# Fitting a minibinder to a nitroreductase surface

This site on a nitroreductase domain-containing protein from Micromonosporaceae mixes aromatic rings with carboxylates and exposed loop backbone. A binder has to cover the rings without stripping water from polar groups that it cannot pair with. All structures and outcomes here are computed predictions, not measurements.

Target sequence: MADLTPLLAYRWSPRAFDPSAELTPEESASLLEAARWAPSAENGQPWRFALGHRDDETWKRILISLPVDDQIWIRHAATLVVGAHTGLDTERAAYDLGQAVAHLTVQATALGLHVHQLTRFDRAGLSTELDLPGGVRPLVVAAVGRLGDPFALPAELRARETGLRHRRPVADLLLR

Starting minibinder, 77 residues: MKELEPEELYRRFPETVDKLFEKFGVSEIDRAVLNSKTKSQDVYIFKSGKKIFILFVKGDEVRVVLLEDGVLEIVEL

A model of the two together, with the target as the first chain:
Amino acid sequence: MADLTPLLAYRWSPRAFDPSAELTPEESASLLEAARWAPSAENGQPWRFALGHRDDETWKRILISLPVDDQIWIRHAATLVVGAHTGLDTERAAYDLGQAVAHLTVQATALGLHVHQLTRFDRAGLSTELDLPGGVRPLVVAAVGRLGDPFALPAELRARETGLRHRRPVADLLLR
Amino acid sequence: MKELEPEELYRRFPETVDKLFEKFGVSEIDRAVLNSKTKSQDVYIFKSGKKIFILFVKGDEVRVVLLEDGVLEIVEL
Repeated sequence: MADLTPLLAYRWSPRAFDPSAELTPEESASLLEAARWAPSAENGQPWRFALGHRDDETWKRILISLPVDDQIWIRHAATLVVGAHTGLDTERAAYDLGQAVAHLTVQATALGLHVHQLTRFDRAGLSTELDLPGGVRPLVVAAVGRLGDPFALPAELRARETGLRHRRPVADLLLR
Repeated sequence: MKELEPEELYRRFPETVDKLFEKFGVSEIDRAVLNSKTKSQDVYIFKSGKKIFILFVKGDEVRVVLLEDGVLEIVEL
């Protein structure tokens, strides 16, 4: 049985964030540094980020672009991170961005922070809200914060936190 | 987060840990961390085999969530 490194074992995607917690500038820089060291095709580094800290202008513009049902709980996150990608090979750039966001997520766990990544949101609206340059394509919004009380979530969201899930057996992941 | 010696975690929450050991058939703390301390609560996490227990501590009250294989379960003790 393979052991899993603690940072990967402790990582999950909570919806309960502590509304009183904020990221320090050092913590924000650390997350971006982890993302910056992700591998990328041809070292192209196609990732671009926008950070909104709770209640600042950027945060408000990001929040309004998210599904209304998600806004209910995301508003308690300390920081929202938009991950976007550039370059002519959009599929490759999206793959590279995913690696950077995974690095960011694991680094967050090391700092005692947690991340919930959303890929379903109004991308065109977010591009407009943030006045993104042409060719910059938002793909993910990462809600970052410290753990809140999951028992304080509305009952519907609490049920999602306790939903039953399975991991496919490793044999099912192998194509051959 | 700050890694803790398993004995320290047990000494802080012996009744909770004993109940979890009994309820889930586990016998040791492999790793433990103080995830965060805030004005509203402290969060401790410990691993026993494939089970990860998350303790939300507010004053005398300890609430527990189990994370196993990507599934969160609220634990009643």

The binder lays a β-sheet across the target's Tyr10, Trp12 and Phe151, and reaches the target's Asp18 with a loop. Each trial changes the template, meaning the best binder design so far.

## Around the target's Tyr10 and His114

In the first trial, N35P+I45M makes the design a poorer predicted binder than the template, which we keep. The binder's Asn35, on strand 1, hydrogen-bonds to target His114, and its Ile45, on strand 2, rests against target Tyr10. The variant cannot be placed reliably. Proline lacks a backbone NH and may disturb the strand, but its effect cannot be separated from the methionine's.

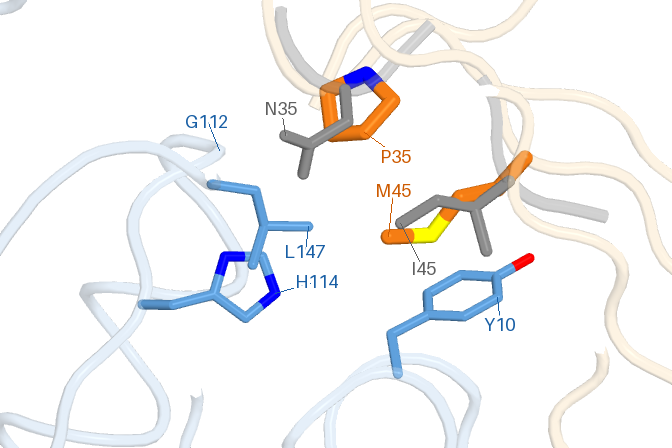
N35P+I45M, with old side chains in gray, new ones in orange, and target Tyr10, Gly112, His114 and Leu147 in blue. Each close-up shows one of several predicted models, with close polar atoms joined by dashes; a bond that most other predictions lack is treated as absent in the text.

The sequence containing R31Q+K50R is predicted to bind about as tightly as the template, which stays. Binder Gln31 keeps the arginine's contact with target Pro6 and adds a hydrogen bond to target Tyr10. Binder Arg50 only grazes target Met1, where the lysine packed against it. Small gains and losses may cancel.

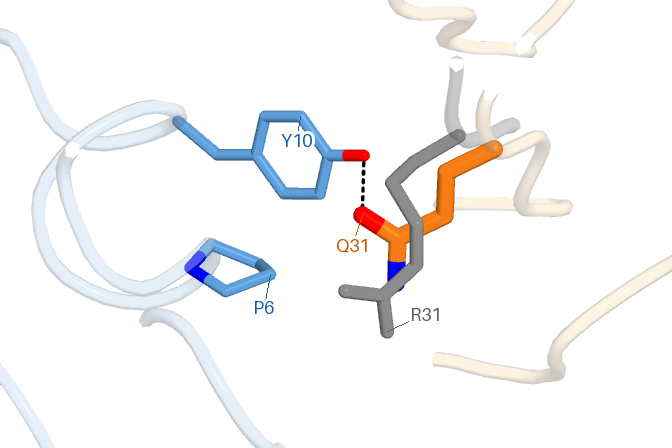
R31Q beside target Pro6 and Tyr10.

Under I45Y+K50R, predicted affinity goes up, and this becomes the template. Binder Tyr45 keeps the isoleucine's contact with target Tyr10, leans on target His114, and hydrogen-bonds to target Trp12 and His114. The binder's Asn35 gives up its bond to that histidine, while its Arg50 lies against target Met1. A ring tipped with a hydroxyl suits an aromatic patch with polar nitrogens, so I suspect the tyrosine, though it is never tested alone.

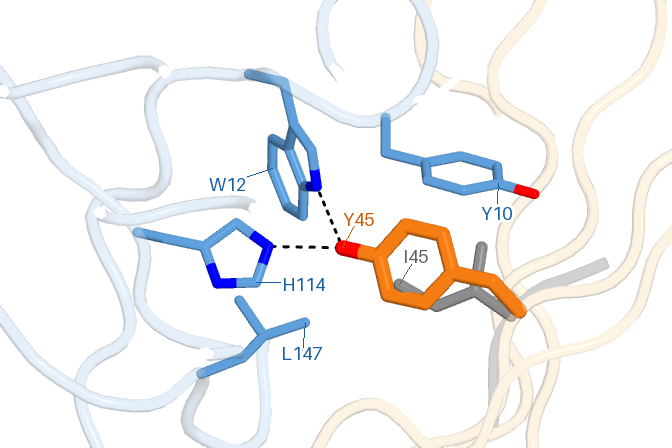
I45Y among target Tyr10, Trp12, His114 and Leu147.

## The target's Asp149, Phe151 and Trp12

Relative to the template, M1N+R63V+G70D makes a far poorer predicted binder and is dropped. In the template, binder Met1 lies against target Tyr10 and Thr109, binder Arg63 pairs with target Asp149 while covering target Phe151, and binder Gly70 skims target Arg165 and Arg167. The variant has no trustworthy pose. Losing the long side chains at positions 1 and 63 could loosen separate parts of the interface together.

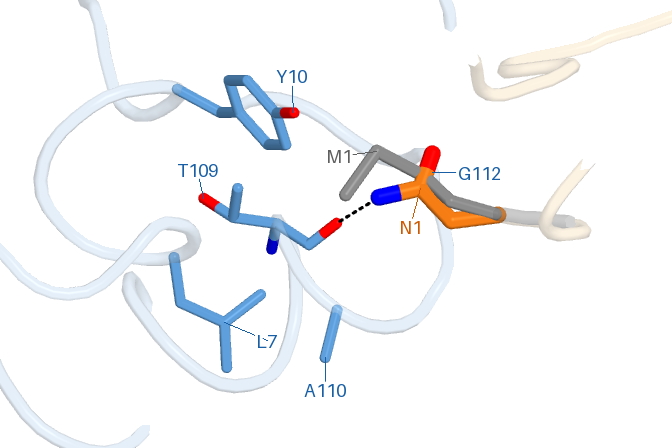
M1N with target Leu7, Tyr10, Thr109, Ala110 and Gly112.

The sequence containing K47R+R63M is expected to bind much more loosely, so the template stands. Binder Lys47 only brushes target Tyr10, whereas binder Arg63 engages target Asp149 and Phe151. The new contacts are uncertain. Methionine cannot form a salt bridge, which may matter, although the bulkier residue at 47 could also contribute.

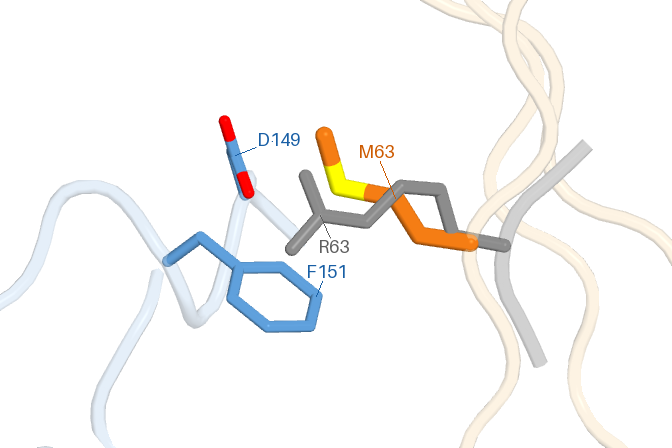
R63M beside target Asp149 and Phe151.

Under Y45Q+G70A+L72Y, computed affinity falls sharply, and the changes are discarded. They remove the binder's Tyr45 ring, add a methyl to the loop near target Arg165, and enlarge the binder's Leu72, which sits against target Trp12. Lost aromatic packing and crowding are both plausible, but there is no dependable placement to distinguish them.

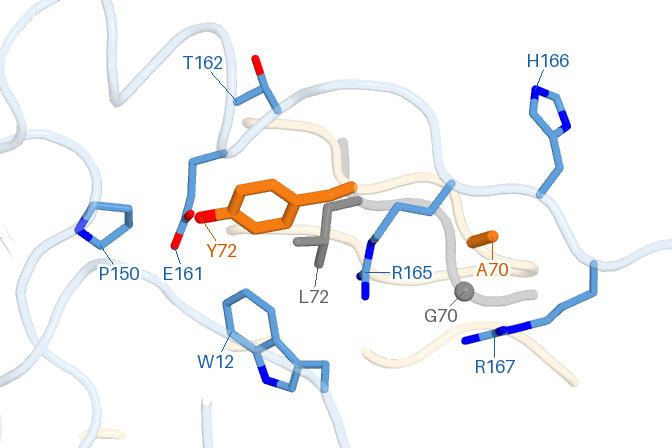
L72Y+G70A with target residues including Trp12, Glu161, Arg165 and Arg167.

Q41G+L72H makes a poorer predicted binder than the template and is not kept. Binder Gln41 hydrogen-bonds to the backbone of target Leu147 and Gly148, while glycine makes no lasting contact. Binder His72 still meets target Trp12 and also reaches target Glu161 and Arg165. Elsewhere, losses include the salt bridge from binder Lys58 to target Asp149. Perhaps releasing the glutamine slackens this whole side.

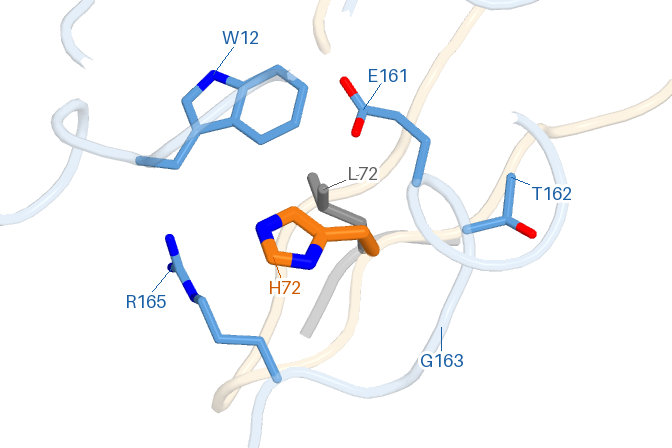
L72H with target Trp12, Glu161, Thr162, Gly163 and Arg165.

## The loop at the target's Asp18 and the adjoining sheet

The sequence containing T38V+R50D+I54K is modelled as binding far more loosely and is set aside. Its pose is unresolved, so we reason from the template. Valine lacks the hydroxyl of binder Thr38, which hydrogen-bonds to target Asp18. Aspartate shortens the side chain lying on target Met1, and lysine puts a charge where binder Ile54 covers target Trp12. Any of these could hurt.

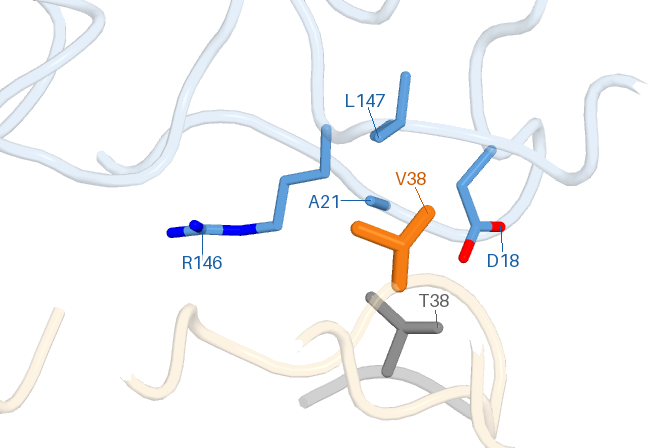
T38V laid onto the earlier design's pose, with target Asp18, Ala21, Arg146 and Leu147.

Under S40R+I52L+R63M, predicted affinity drops steeply, and the template is retained. Binder Ser40 hydrogen-bonds to target Asp18, and binder Ile52 fits against target Ala9 and Tyr10; where their replacements sit is unclear. Every trial replacing binder Arg63 has now fared badly, which suggests that its contact with target Asp149 or Phe151 matters, but other changes always accompany it.

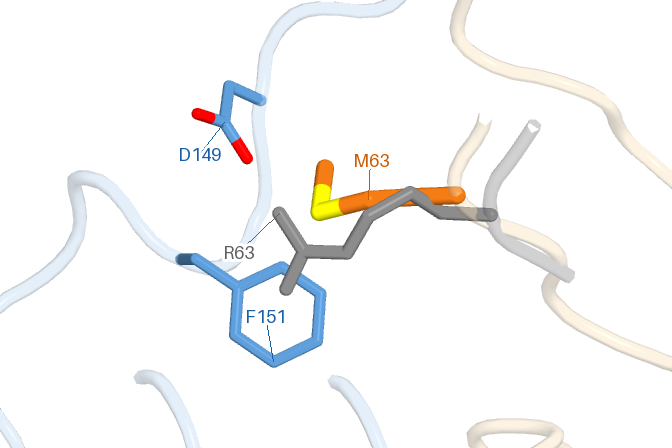
R63M with target Asp149 and Phe151.

## The sheet's flanks, at the target's Tyr10 and Pro150

Relative to the template, K47M+I74L makes a better predicted binder, and both changes carry forward. Binder Met47 settles against target Tyr10, which the lysine hardly reached. Binder Leu74 keeps the isoleucine's contacts with target Phe151 and Thr162 and adds target Pro150. Better nonpolar fit at either position could explain the gain. Binder Ser40 also gains a hydrogen bond to target Ser20, while binder Arg63 loses its salt bridge to target Asp149, so that pairing looks dispensable here.

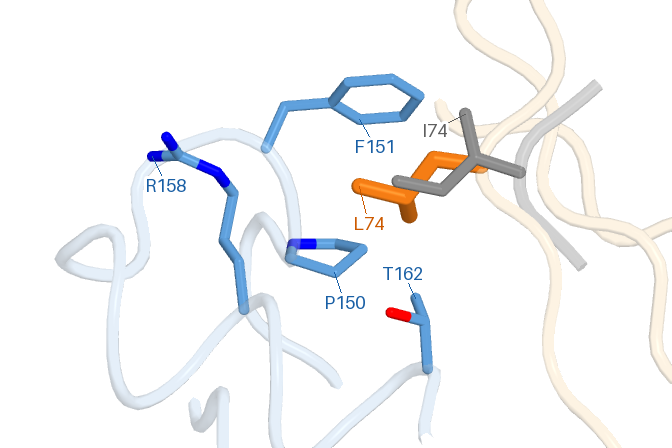
I74L among target Pro150, Phe151, Arg158 and Thr162.

The sequence containing R11E+R31Q binds with essentially unchanged predicted tightness and is not adopted. Binder position 11, on helix 1, makes no persistent target contact with either side chain. Binder Gln31 keeps target Pro6 and again hydrogen-bonds to target Tyr10, perhaps merely replacing a bond to water.

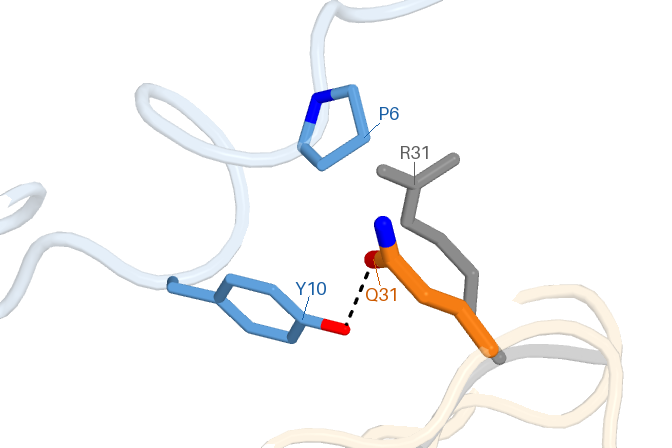
R31Q with target Pro6 and Tyr10.

Under S40A+M47I+V75I, expected affinity goes down a long way, leaving the template in place. Binder Ala40 loses the serine's hydrogen bonds to target Asp18 and Ser20. Binder Ile47 still contacts target Tyr10, and binder position 75 remains at the fringe of target Phe151. The missing hydroxyl is the most visible loss, though the isoleucines may share the blame.

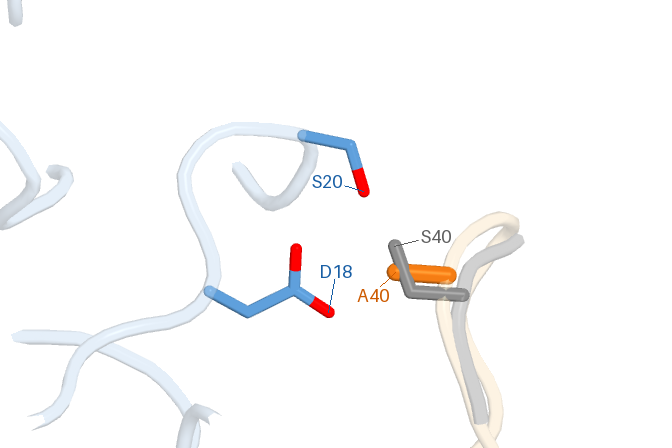
S40A beside target Asp18 and Ser20.

R11E+R12K+V65A makes a better predicted binder and becomes the template. Neither helix position engages the target before or after, and binder Ala65 loses the valine's contact with target Phe151. Meanwhile, binder Phe56 gains that ring and binder Leu74 reaches target Arg158, although binder Tyr45 no longer packs against target His114. A smaller residue may let its neighbours settle closer, but the helix's altered charge could matter too.

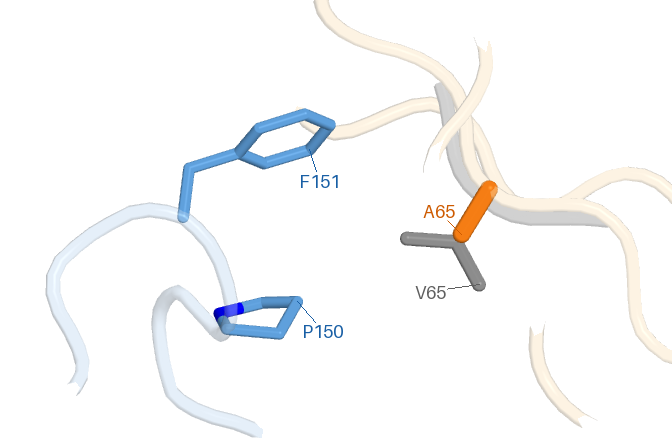
V65A beside target Pro150 and Phe151.

The sequence containing K39E+F56I is predicted to bind much more loosely and is dropped. Binder Phe56 spans target Leu147, Pro150 and Phe151, while binder Lys39 just reaches target Ser20. No convincing arrangement emerges for the variant. Isoleucine may be too short to replace the ring, and glutamate may be repelled near target Asp18.

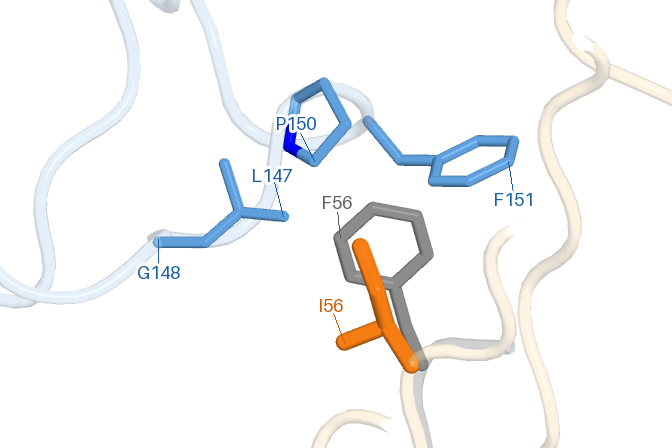
F56I laid onto the earlier design's pose, with target Leu147, Gly148, Pro150 and Phe151.

## The polar rim and the aromatic centre

Under R31Y+S40N, computed affinity holds steady, and we keep the template. Binder Tyr31 retains target Pro6 and adds target Tyr10, which binder Met1 relinquishes. Binder Asn40 preserves the serine's hydrogen bond to target Asp18 and also bonds to target Ser20. Position 40 apparently tolerates another small polar residue.

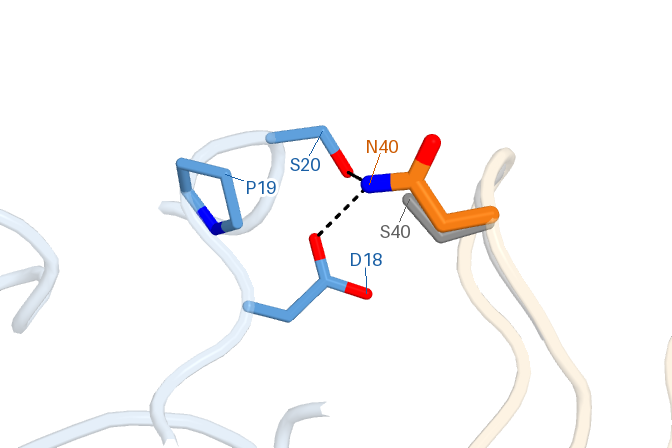
S40N with target Asp18, Pro19 and Ser20.

Relative to the template, S40Y+I52E+L67W makes a far poorer predicted binder and is discarded. Large rings replace binder Ser40, at target Asp18, and binder Leu67, at target Trp12. A carboxylate replaces binder Ile52 against target Ala9 and Tyr10. The variant's position is uncertain, so crowding and charge burial remain inferences.

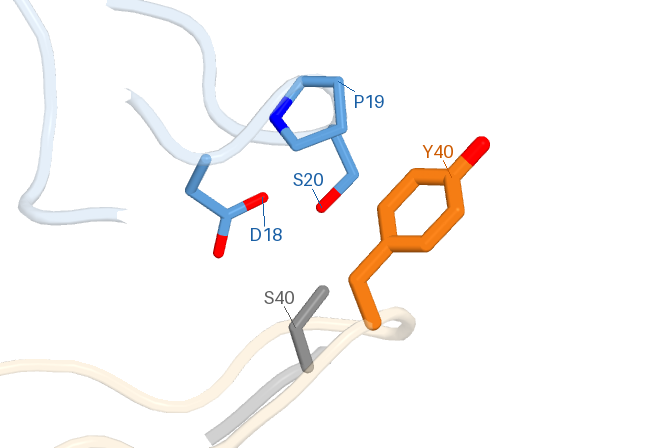
S40Y with target Asp18, Pro19 and Ser20.

The sequence containing N35E+I54D is expected to bind far more loosely and is not carried forward. Binder Glu35 keeps the asparagine's contact with target Gly112 and hydrogen-bonds to target Tyr10 and His114. Binder Asp54 also bonds to that tyrosine, but abandons the isoleucine's contact with target Trp12. The binder's Met1 and Val33 both leave target Tyr10, and its Met1 loses a backbone bond to target Ala110. The new hydrogen bonds probably cannot repay the lost packing and the cost of desolvating carboxylates.

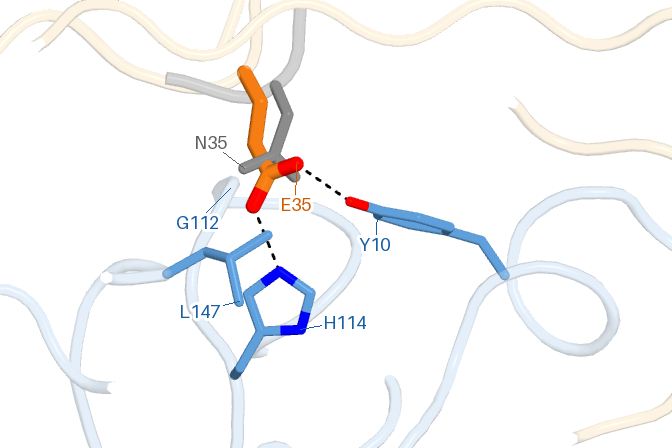
N35E among target Tyr10, Gly112, His114 and Leu147.

## The whole interface

The best design carries R11E+R12K+I45Y+K47M+K50R+V65A+I74L. It is predicted to bind far better than the start, with a confidently modelled interface.

Final sequence: MKELEPEELYEKFPETVDKLFEKFGVSEIDRAVLNSKTKSQDVYYFMSGRKIFILFVKGDEVRVALLEDGVLELVEL

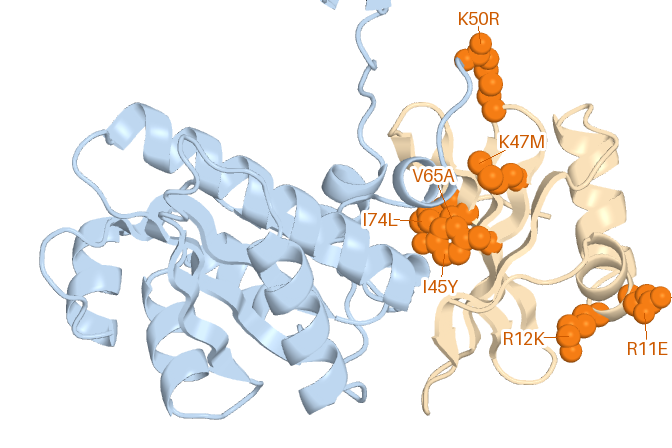
The final complex, with the target pale blue, the binder pale orange, and side chains that differ from the start as orange spheres.

The predictions favor a nonpolar sheet face over the target's rings. The binder's Met1, Val33, Met47 and Ile52 cover target Tyr10, and its Ile54, Leu67 and Leu72 cover target Trp12. Binder Tyr45 combines packing with hydrogen bonds to target Trp12 and His114. Around target Pro150 and Phe151, the favored binder has an aromatic at 56, leucine at 74, arginine at 63 and a small residue at 65.

At the rim, they favor hydrogen-bonding side chains: binder Thr38 and a serine or asparagine at 40 for target Asp18, and binder Gln41 for the target's loop backbone. They argue against charges at binder positions 52 and 54, proline in strand 1, and stripping the loop of its polar groups. Because every trial combines changes, these preferences are firmer as a pattern than at any single position.